# Mutating a nanobody against BglJ

The target was the DNA-binding transcriptional activator BglJ.

Target sequence: MENRIAKGNVALIEKCVMSSIGMKSLFDAFPDCQYKLHIFPTQSAFQKAMLSTPFSVVIFSLSAMREDRRMGLAYLAELAVNFPRVRRLVIADDDAEARLIDSLSPSPLDGVLSKASSLAQFAGKALFIIEQ

Starting nanobody, numbered sequentially along the chain: QVQLQESGGGVVGPGGSLRLACAFSGRIFNNFAIAWFRQTPGEERDFVAAIMLGMPVTSYGDFVEGRFTITRDNAKNTVNLQMNFLKPEDTADYYCAAKDFRDYDYLYDYWGQGTQVTVSS

This is the structural model for those sequences.
């Protein structure tokens, strides 16, 4: 985001370098995007950044959640209580996982994305969730 | 309805220590962060340290270099800043501030009156 007014900051919690590059490339493919992407390898790094940066959205990769028990559903519920204006999204590895997670009720999530979606489907769903 | 009052400032020699306290009251909940900022005349405010009230998360400005420690005292409703190995460049007005994560803009909107720290002679 050069000199334009940003709509918000987006956090991605992702340890996998290739997934991080892919998500960065997706954000770069939308030159009109008014959201700035910040990538954190851990929830601890993200939490420290919240003390100085106002985030609109946090996105958790499902693989990072599996690797760190502290990033489970209980953690997401805690974020919802403590930071109610930060939208919580998960990126699932495929559409089947995304649908399973999306079917939870009640859910601590504001949305679920799938890595298996086409670029257009992914971007459209992500923007719809982020802008609600 | 949110009130912040700093105390503990004063004059100390180089290498000395001071402990600042920020007493907070009013409608402050676990959705808040409390921070310390400092300012010298003619300069912009510098971020010193912050602590979340609802989670065990702290952050420090780069210039702190391990010399300061921010802690919370739940019994006294204070946030303390222990400042060690003080240098003349730490001389400033120190302000306590609060951020409410429920607010739309996530800015530090609540400020105390400040307390002067002078490191000299």
């Amino acid at each position: 985001m050069e000199n334009r007014i940003a709509k918000g900051n987006v956090a991605l919690i992702e340890k996998c370098v290739m997934s991080s590059i892919g998500m960065k490339s997706l954000f770069d493919a939308f030159p009109d995007c008014q959201y700035k992407l910040h990538i954190f390898p851990t929830q601890s790094a993200f939490q420290k950044a919240m003390l100085s940066t106002p985030f609109s959205v946090v996105i958790f990769s499902l693989s990072a959640m599996r690797e760190d028990r502290r990033m489970g559903l209980a953690y997401l519920a805690e974020l919802a209580v403590n930071f109610p204006r930060v939208r919580r999204l998960v990126i699932a590895d495929d559409d089947a996982e995304a649908r399973l997670i999306d079917s939870l009720s009640p859910s601590p999530l504001d949305g679920v994305l799938s890595k298996a979606s086409s670029l257009a489907q992914f971007a459209g769903k992500a923007l719809f969730i982020i802008e609600q | 309805q949110v009130q912040l009052q700093e105390s503990g400032g004063g004059v100390v020699g180089p290498g000395g220590s001071l402990r600042l306290a920020c007493a907070f009251s009013g409608r402050i909940f676990n959705n808040f962060a409390i921070a310390w900022f400092r300012q010298t005349p003619g300069e912009e405010r510098d971020f010193v340290a912050a602590i979340m009230l609802g989670m065990p998360v702290t952050s420090y400005g780069d210039f702190v270099e391990g010399r300061f420690t921010i802690t919370r005292d739940n019994a006294k409703n204070t946030v303390n800043l222990q400042m060690n190995f003080l240098k003349p460049e730490d001389t400033a007005d120190y302000y306590c501030a609060a951020k409410d994560f429920r607010d739309y803009d996530y800015l530090y909107d609540y400020w105390g009156q400040g307390t002067q720290v002078t490191v000299s002679s």

All structures and binding effects here were predicted from modeled interfaces, and none was measured.

## 1. Y106F

The binder's Tyr106, in CDR3, lay against target Pro54, Arg85 and Val86 and hydrogen-bonded to the backbone of Arg85 and Val86. With Y106F in place, the binder was predicted to bind far worse. The mutant could not be placed reliably on BglJ. Phenylalanine keeps the ring but lacks the hydroxyl, so those hydrogen bonds probably mattered in the starting design.

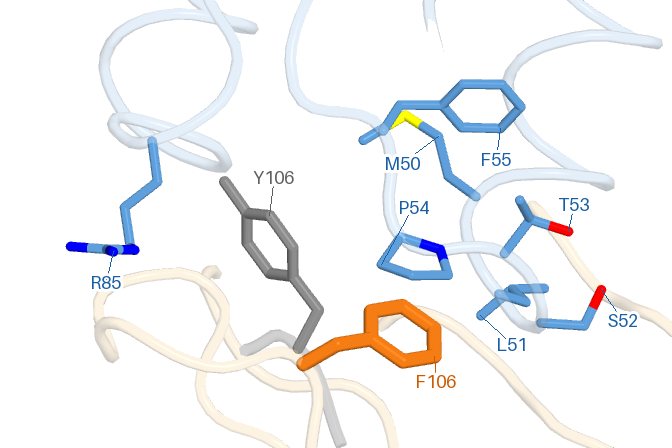
Y106F near target Pro54 and Arg85, with the old side chain in gray, the new one in orange and target residues in blue. Each close-up shows one of several predicted models, with close polar atoms joined by dashes; the description keeps to bonds found in a majority of the models.

## 2. F101Q

Phe101, also in CDR3, rested on the target's Met50 and Phe83. Modeling F101Q suggested severely impaired binding, and no dependable complex emerged. A flexible, polar glutamine is likely a poor substitute for an aromatic ring against such greasy partners.

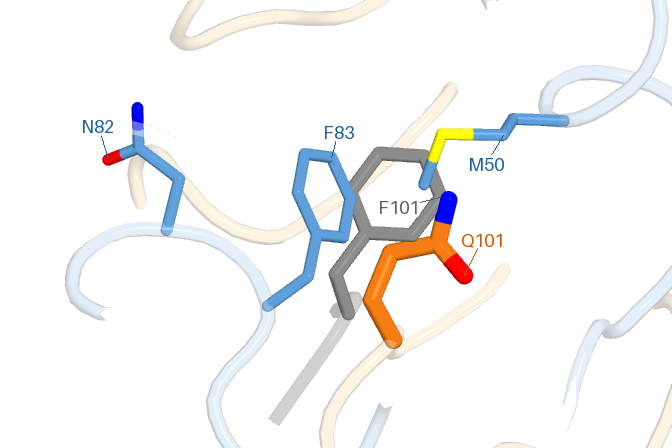
F101Q beside target Met50, Asn82 and Phe83.

## 3. Y108G

Tyr108 in CDR3 made a hydrogen bond to the backbone of target Leu51. The Y108G mutant came out with much lower predicted affinity and an uncertain binding position. Glycine cannot supply that side-chain bond, and it may also have loosened the loop.

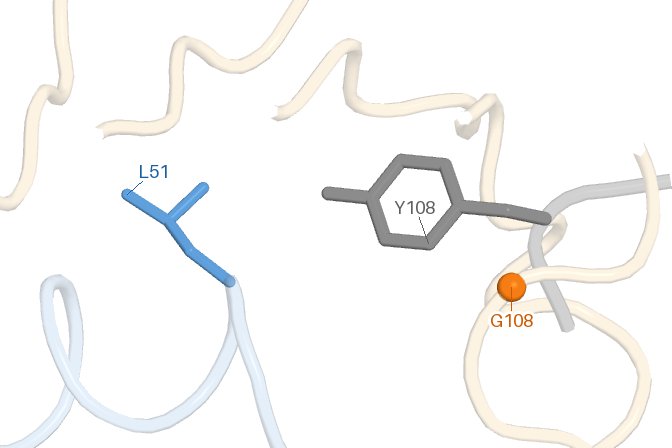
Y108G next to target Leu51.

## 4. D103P/Y106S

This mutant altered CDR3 at Asp103, which only grazed target Arg85, and at Tyr106, with its bonds to the target backbone. Together, the changes sharply decreased the computed affinity and left no credible pose. Serine is probably too short to reach where tyrosine did, and proline restricts the loop, but their effects could not be separated.

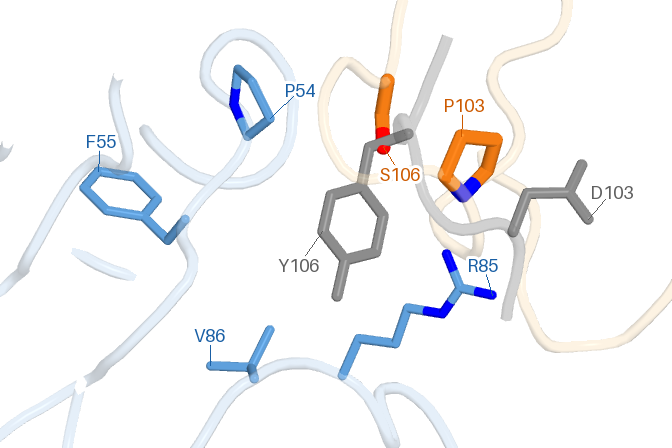
D103P/Y106S with target Pro54, Phe55, Arg85 and Val86.

## 5. S59G

Ser59, in CDR2, sat against target Leu51. Checked in silico, S59G looked like a downgrade. With no trustworthy pose to inspect, one guess is that even this small side chain helped enclose the leucine or steady its own strand.

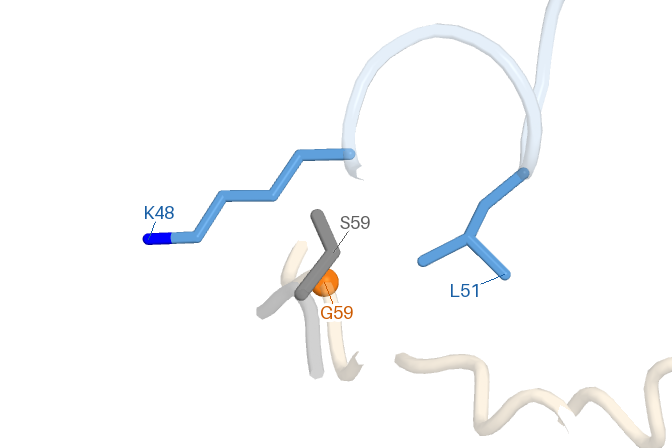
S59G near target Lys48 and Leu51.

## 6. M52W/Y106S

The binder's Met52, in CDR2, nestled among target Met50, Leu51 and Phe83, while Tyr106 held the backbone around Arg85. With M52W/Y106S, the binder was expected to bind much more weakly, and its placement was unresolved. Tryptophan may have crowded the site, but losing Tyr106 could have been enough by itself.

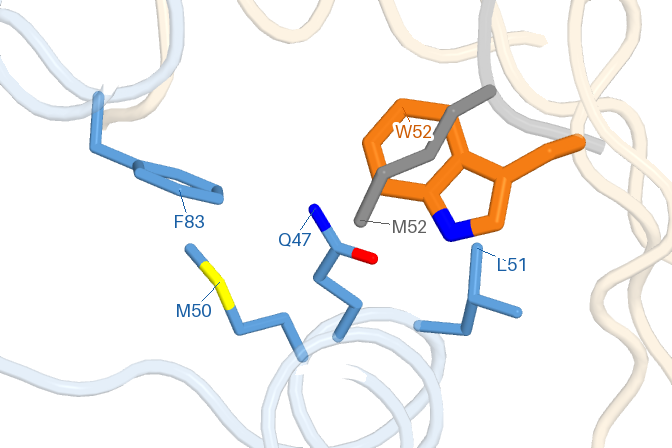
The M52W mutation among target Gln47, Met50, Leu51 and Phe83.

## 7. G54R

Gly54 in CDR2 made only glancing contact with target Glu78 and Asn82. In the model, G54R appeared to impair binding. No convincing complex formed, so there was no sign of a salt bridge to Glu78. A long, charged side chain may be costly to bury here.

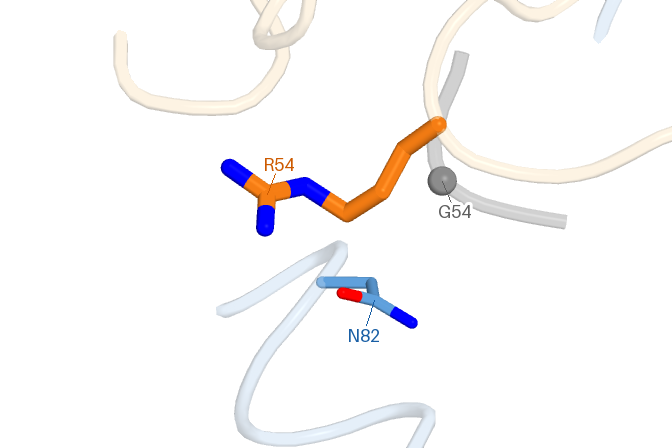
G54R beside target Asn82.

## 8. N31D

Asn31, in CDR1, hydrogen-bonded to the backbone of target Val81 and Asn82, at the end of a helix. N31D was predicted to be strongly affinity-lowering and gave no reliable pose. Asparagine can donate hydrogen bonds to the carbonyls exposed at a helix end, whereas aspartate would likely be repelled by them.

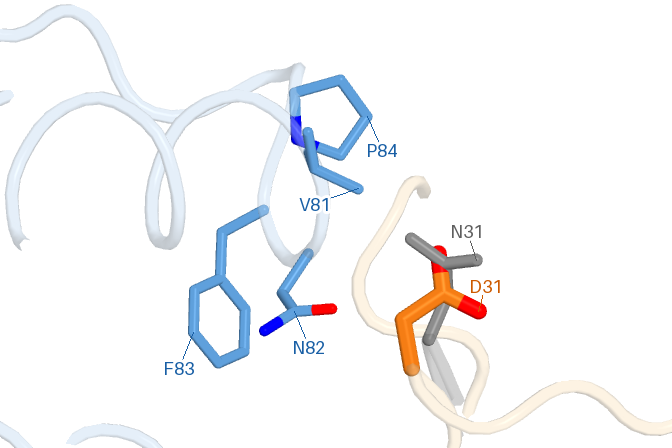
N31D, laid onto the earlier design's pose, near target Val81, Asn82, Phe83 and Pro84.

## 9. G54F

This mutation returned to the binder's Gly54, which just brushed target Glu78 and Asn82. The G54F change increased the predicted affinity, and the mutant became the current lead. The new ring lay against target Asn82 and Phe83, probably extending the hydrophobic contact made by the binder's Met52 and Met55. Given the arginine result, the kind of side chain seemed to matter more than added bulk.

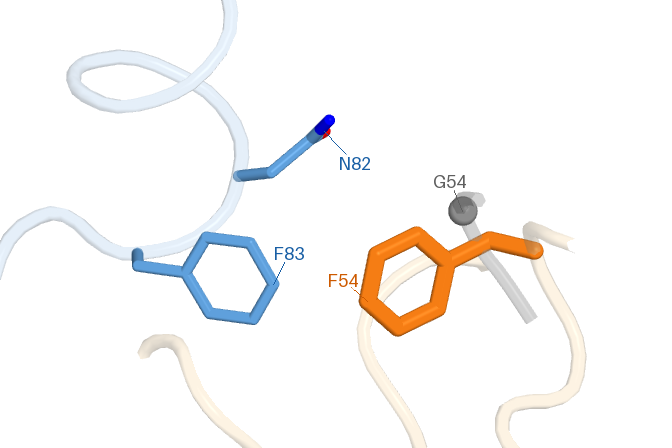
G54F with target Asn82 and Phe83.

## 10. A50M/Y106M

In the current lead, the binder's Ala50 in CDR2 touched target Leu51, and Tyr106 now rested only on target Pro54. In silico, A50M/Y106M looked like a major step down, with no well-defined complex. Methionine may have been too large for the alanine's space beside Leu51, though neither mutation was tested alone.

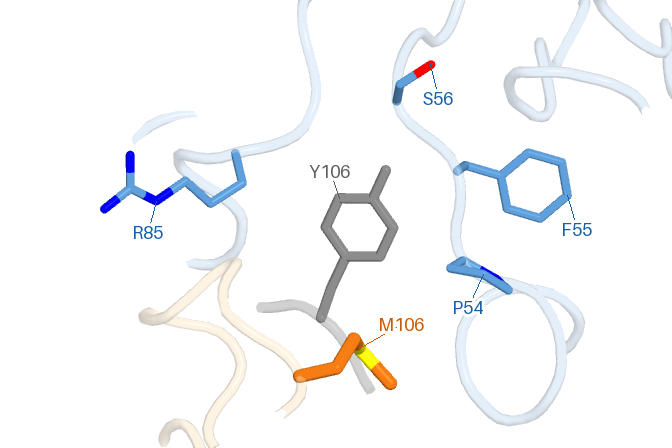
The Y106M mutation, laid onto the earlier design's pose, near target Pro54, Phe55, Ser56 and Arg85.

## 11. L107W

Leu107 in CDR3 leaned on target Pro54. With L107W added to G54F, the binder was predicted to bind better, making this the current lead. Tryptophan spread across target Ser52, Thr53 and Pro54, and the binder's Ser59 gained a hydrogen bond to the backbone of target Lys48. The broad indole plausibly covered this turn more fully than leucine could, and aromatic rings often stack well on proline.

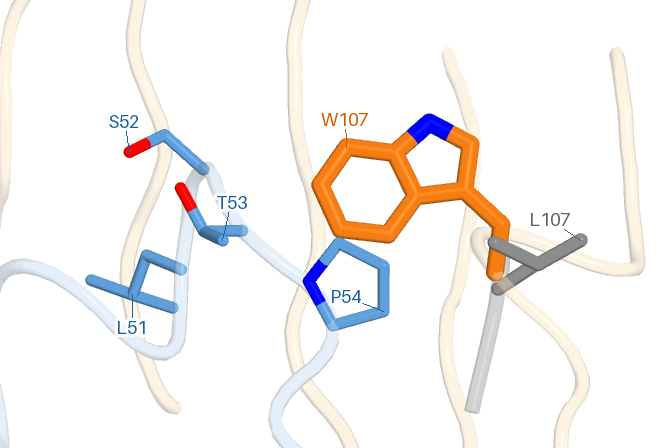
L107W alongside target Leu51, Ser52, Thr53 and Pro54.

## 12. Y104E/Y106L

In CDR3 of the current lead, Tyr104 lay against target Arg85, while Tyr106 no longer had a consistent target contact. Modeled together, Y104E/Y106L appeared to enhance binding, and both were carried forward.

Leu106 settled against target Pro54, Ser56 and Arg85. Glu104 scarcely reached Arg85, and the bond from the binder's Ser59 to target Lys48 disappeared. Leucine's packing may have helped, as may glutamate's charge near the arginine, but neither could take sole credit. Tyr106 had already lost its hydrogen bonds, which probably made it easier to replace than at the start.

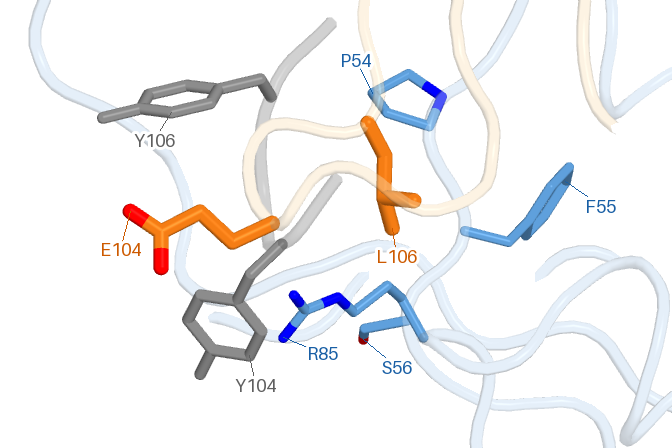
Y104E/Y106L near target Pro54, Phe55, Ser56 and Arg85.

## 13. M55Q

The binder's Met55, in CDR2, contacted target Phe83. M55Q was predicted to roughly preserve affinity, and the current lead stayed. Gln55 hydrogen-bonded to target Gln47 instead, and Glu104 moved against target Arg85. Meanwhile, the binder's Asn31 lost its bond to target Val81, and its Met52 lost contact with target Met50. The gains and losses apparently canceled.

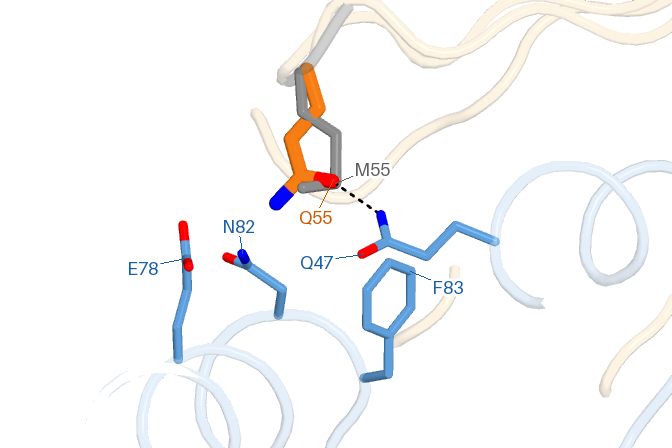
M55Q with target Gln47, Glu78, Asn82 and Phe83.

## 14. F29S

Phe29 in CDR1 had no lasting contact with BglJ. The F29S change left the computed affinity about the same and was not kept. Serine also stayed clear of the target, which likely explains the tolerance. Elsewhere, the binder's Ser59 regained its bond to target Lys48 and Trp107 reached target Arg4, with no evident benefit.

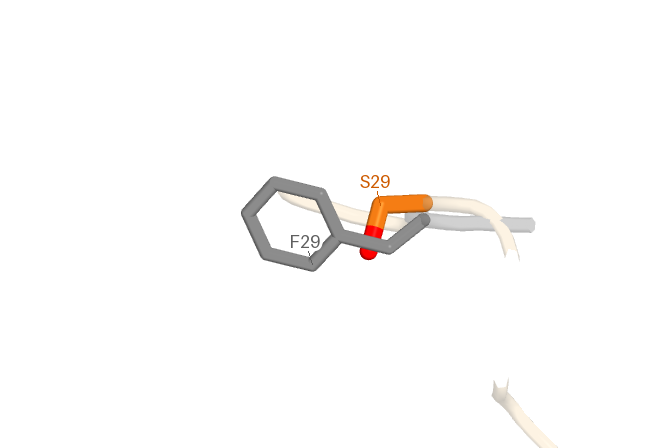
F29S, with no target residue close enough to be drawn.

## 15. M55Q/D100N

This mutant paired a change at the binder's Met55, which touched target Phe83, with one at Asp100 in CDR3, which had no stable target contact. Checked in silico, M55Q/D100N looked like a wash, so the current lead stood. Gln55 again bonded to target Gln47, and the binder's Met52 again lost target Met50. Asn100 made no steady contact either, suggesting that the charge there mattered little.

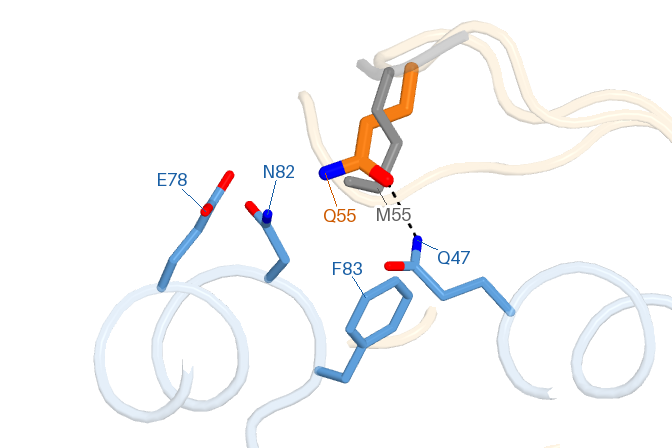
The M55Q mutation near target Gln47, Glu78, Asn82 and Phe83.

## The final design

The best design was mutant 12, carrying G54F/Y104E/Y106L/L107W. It was predicted to bind far better than the starting nanobody, with moderate confidence in the modeled interface.

Final sequence: QVQLQESGGGVVGPGGSLRLACAFSGRIFNNFAIAWFRQTPGEERDFVAAIMLFMPVTSYGDFVEGRFTITRDNAKNTVNLQMNFLKPEDTADYYCAAKDFRDEDLWYDYWGQGTQVTVSS

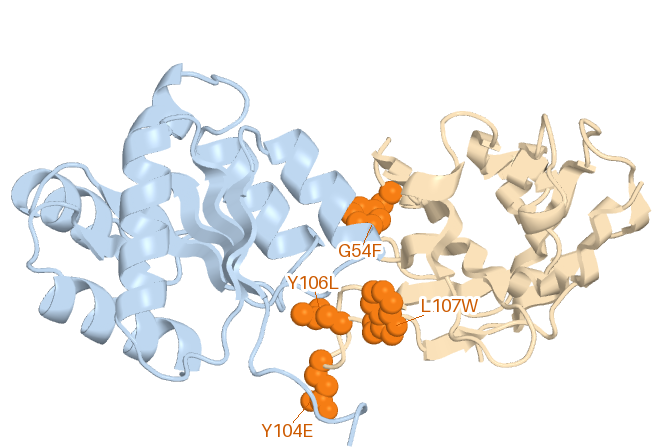
The final complex, with the target in pale blue, the binder in pale orange and side chains that differ from the start as orange spheres.

## What BglJ wants from a binder

The predictions favored hydrophobic cover over target Met50, Leu51 and Phe83. The binder's Met52 and Phe101 supplied it from the start, with Ala50, Ser59 and framework Phe47 around Leu51. Aromatic side chains were favored at the edges: Phe54 against target Asn82 and Phe83, and Trp107 over target Ser52 to Pro54.

The models also favored hydrogen bonds to the target's backbone, from Asn31 to Val81 and Asn82, Lys99 to Met50, Tyr108 to Leu51, and Arg102's main chain to Arg85. Binder position 106 depended on context. Tyrosine was preferred to phenylalanine while it made backbone bonds, and leucine, paired with Glu104, was favored once those were gone. Positions 29, 55 and 100 tolerated the polar replacements tried, without predicted gain.

In the binder, the predictions argued against aspartate at 31, arginine at 54, glutamine at 101 and glycine at 59 or 108. Larger residues at 50 and 52, and proline at 103, remained doubtful, since they fared badly only alongside mutations at 106.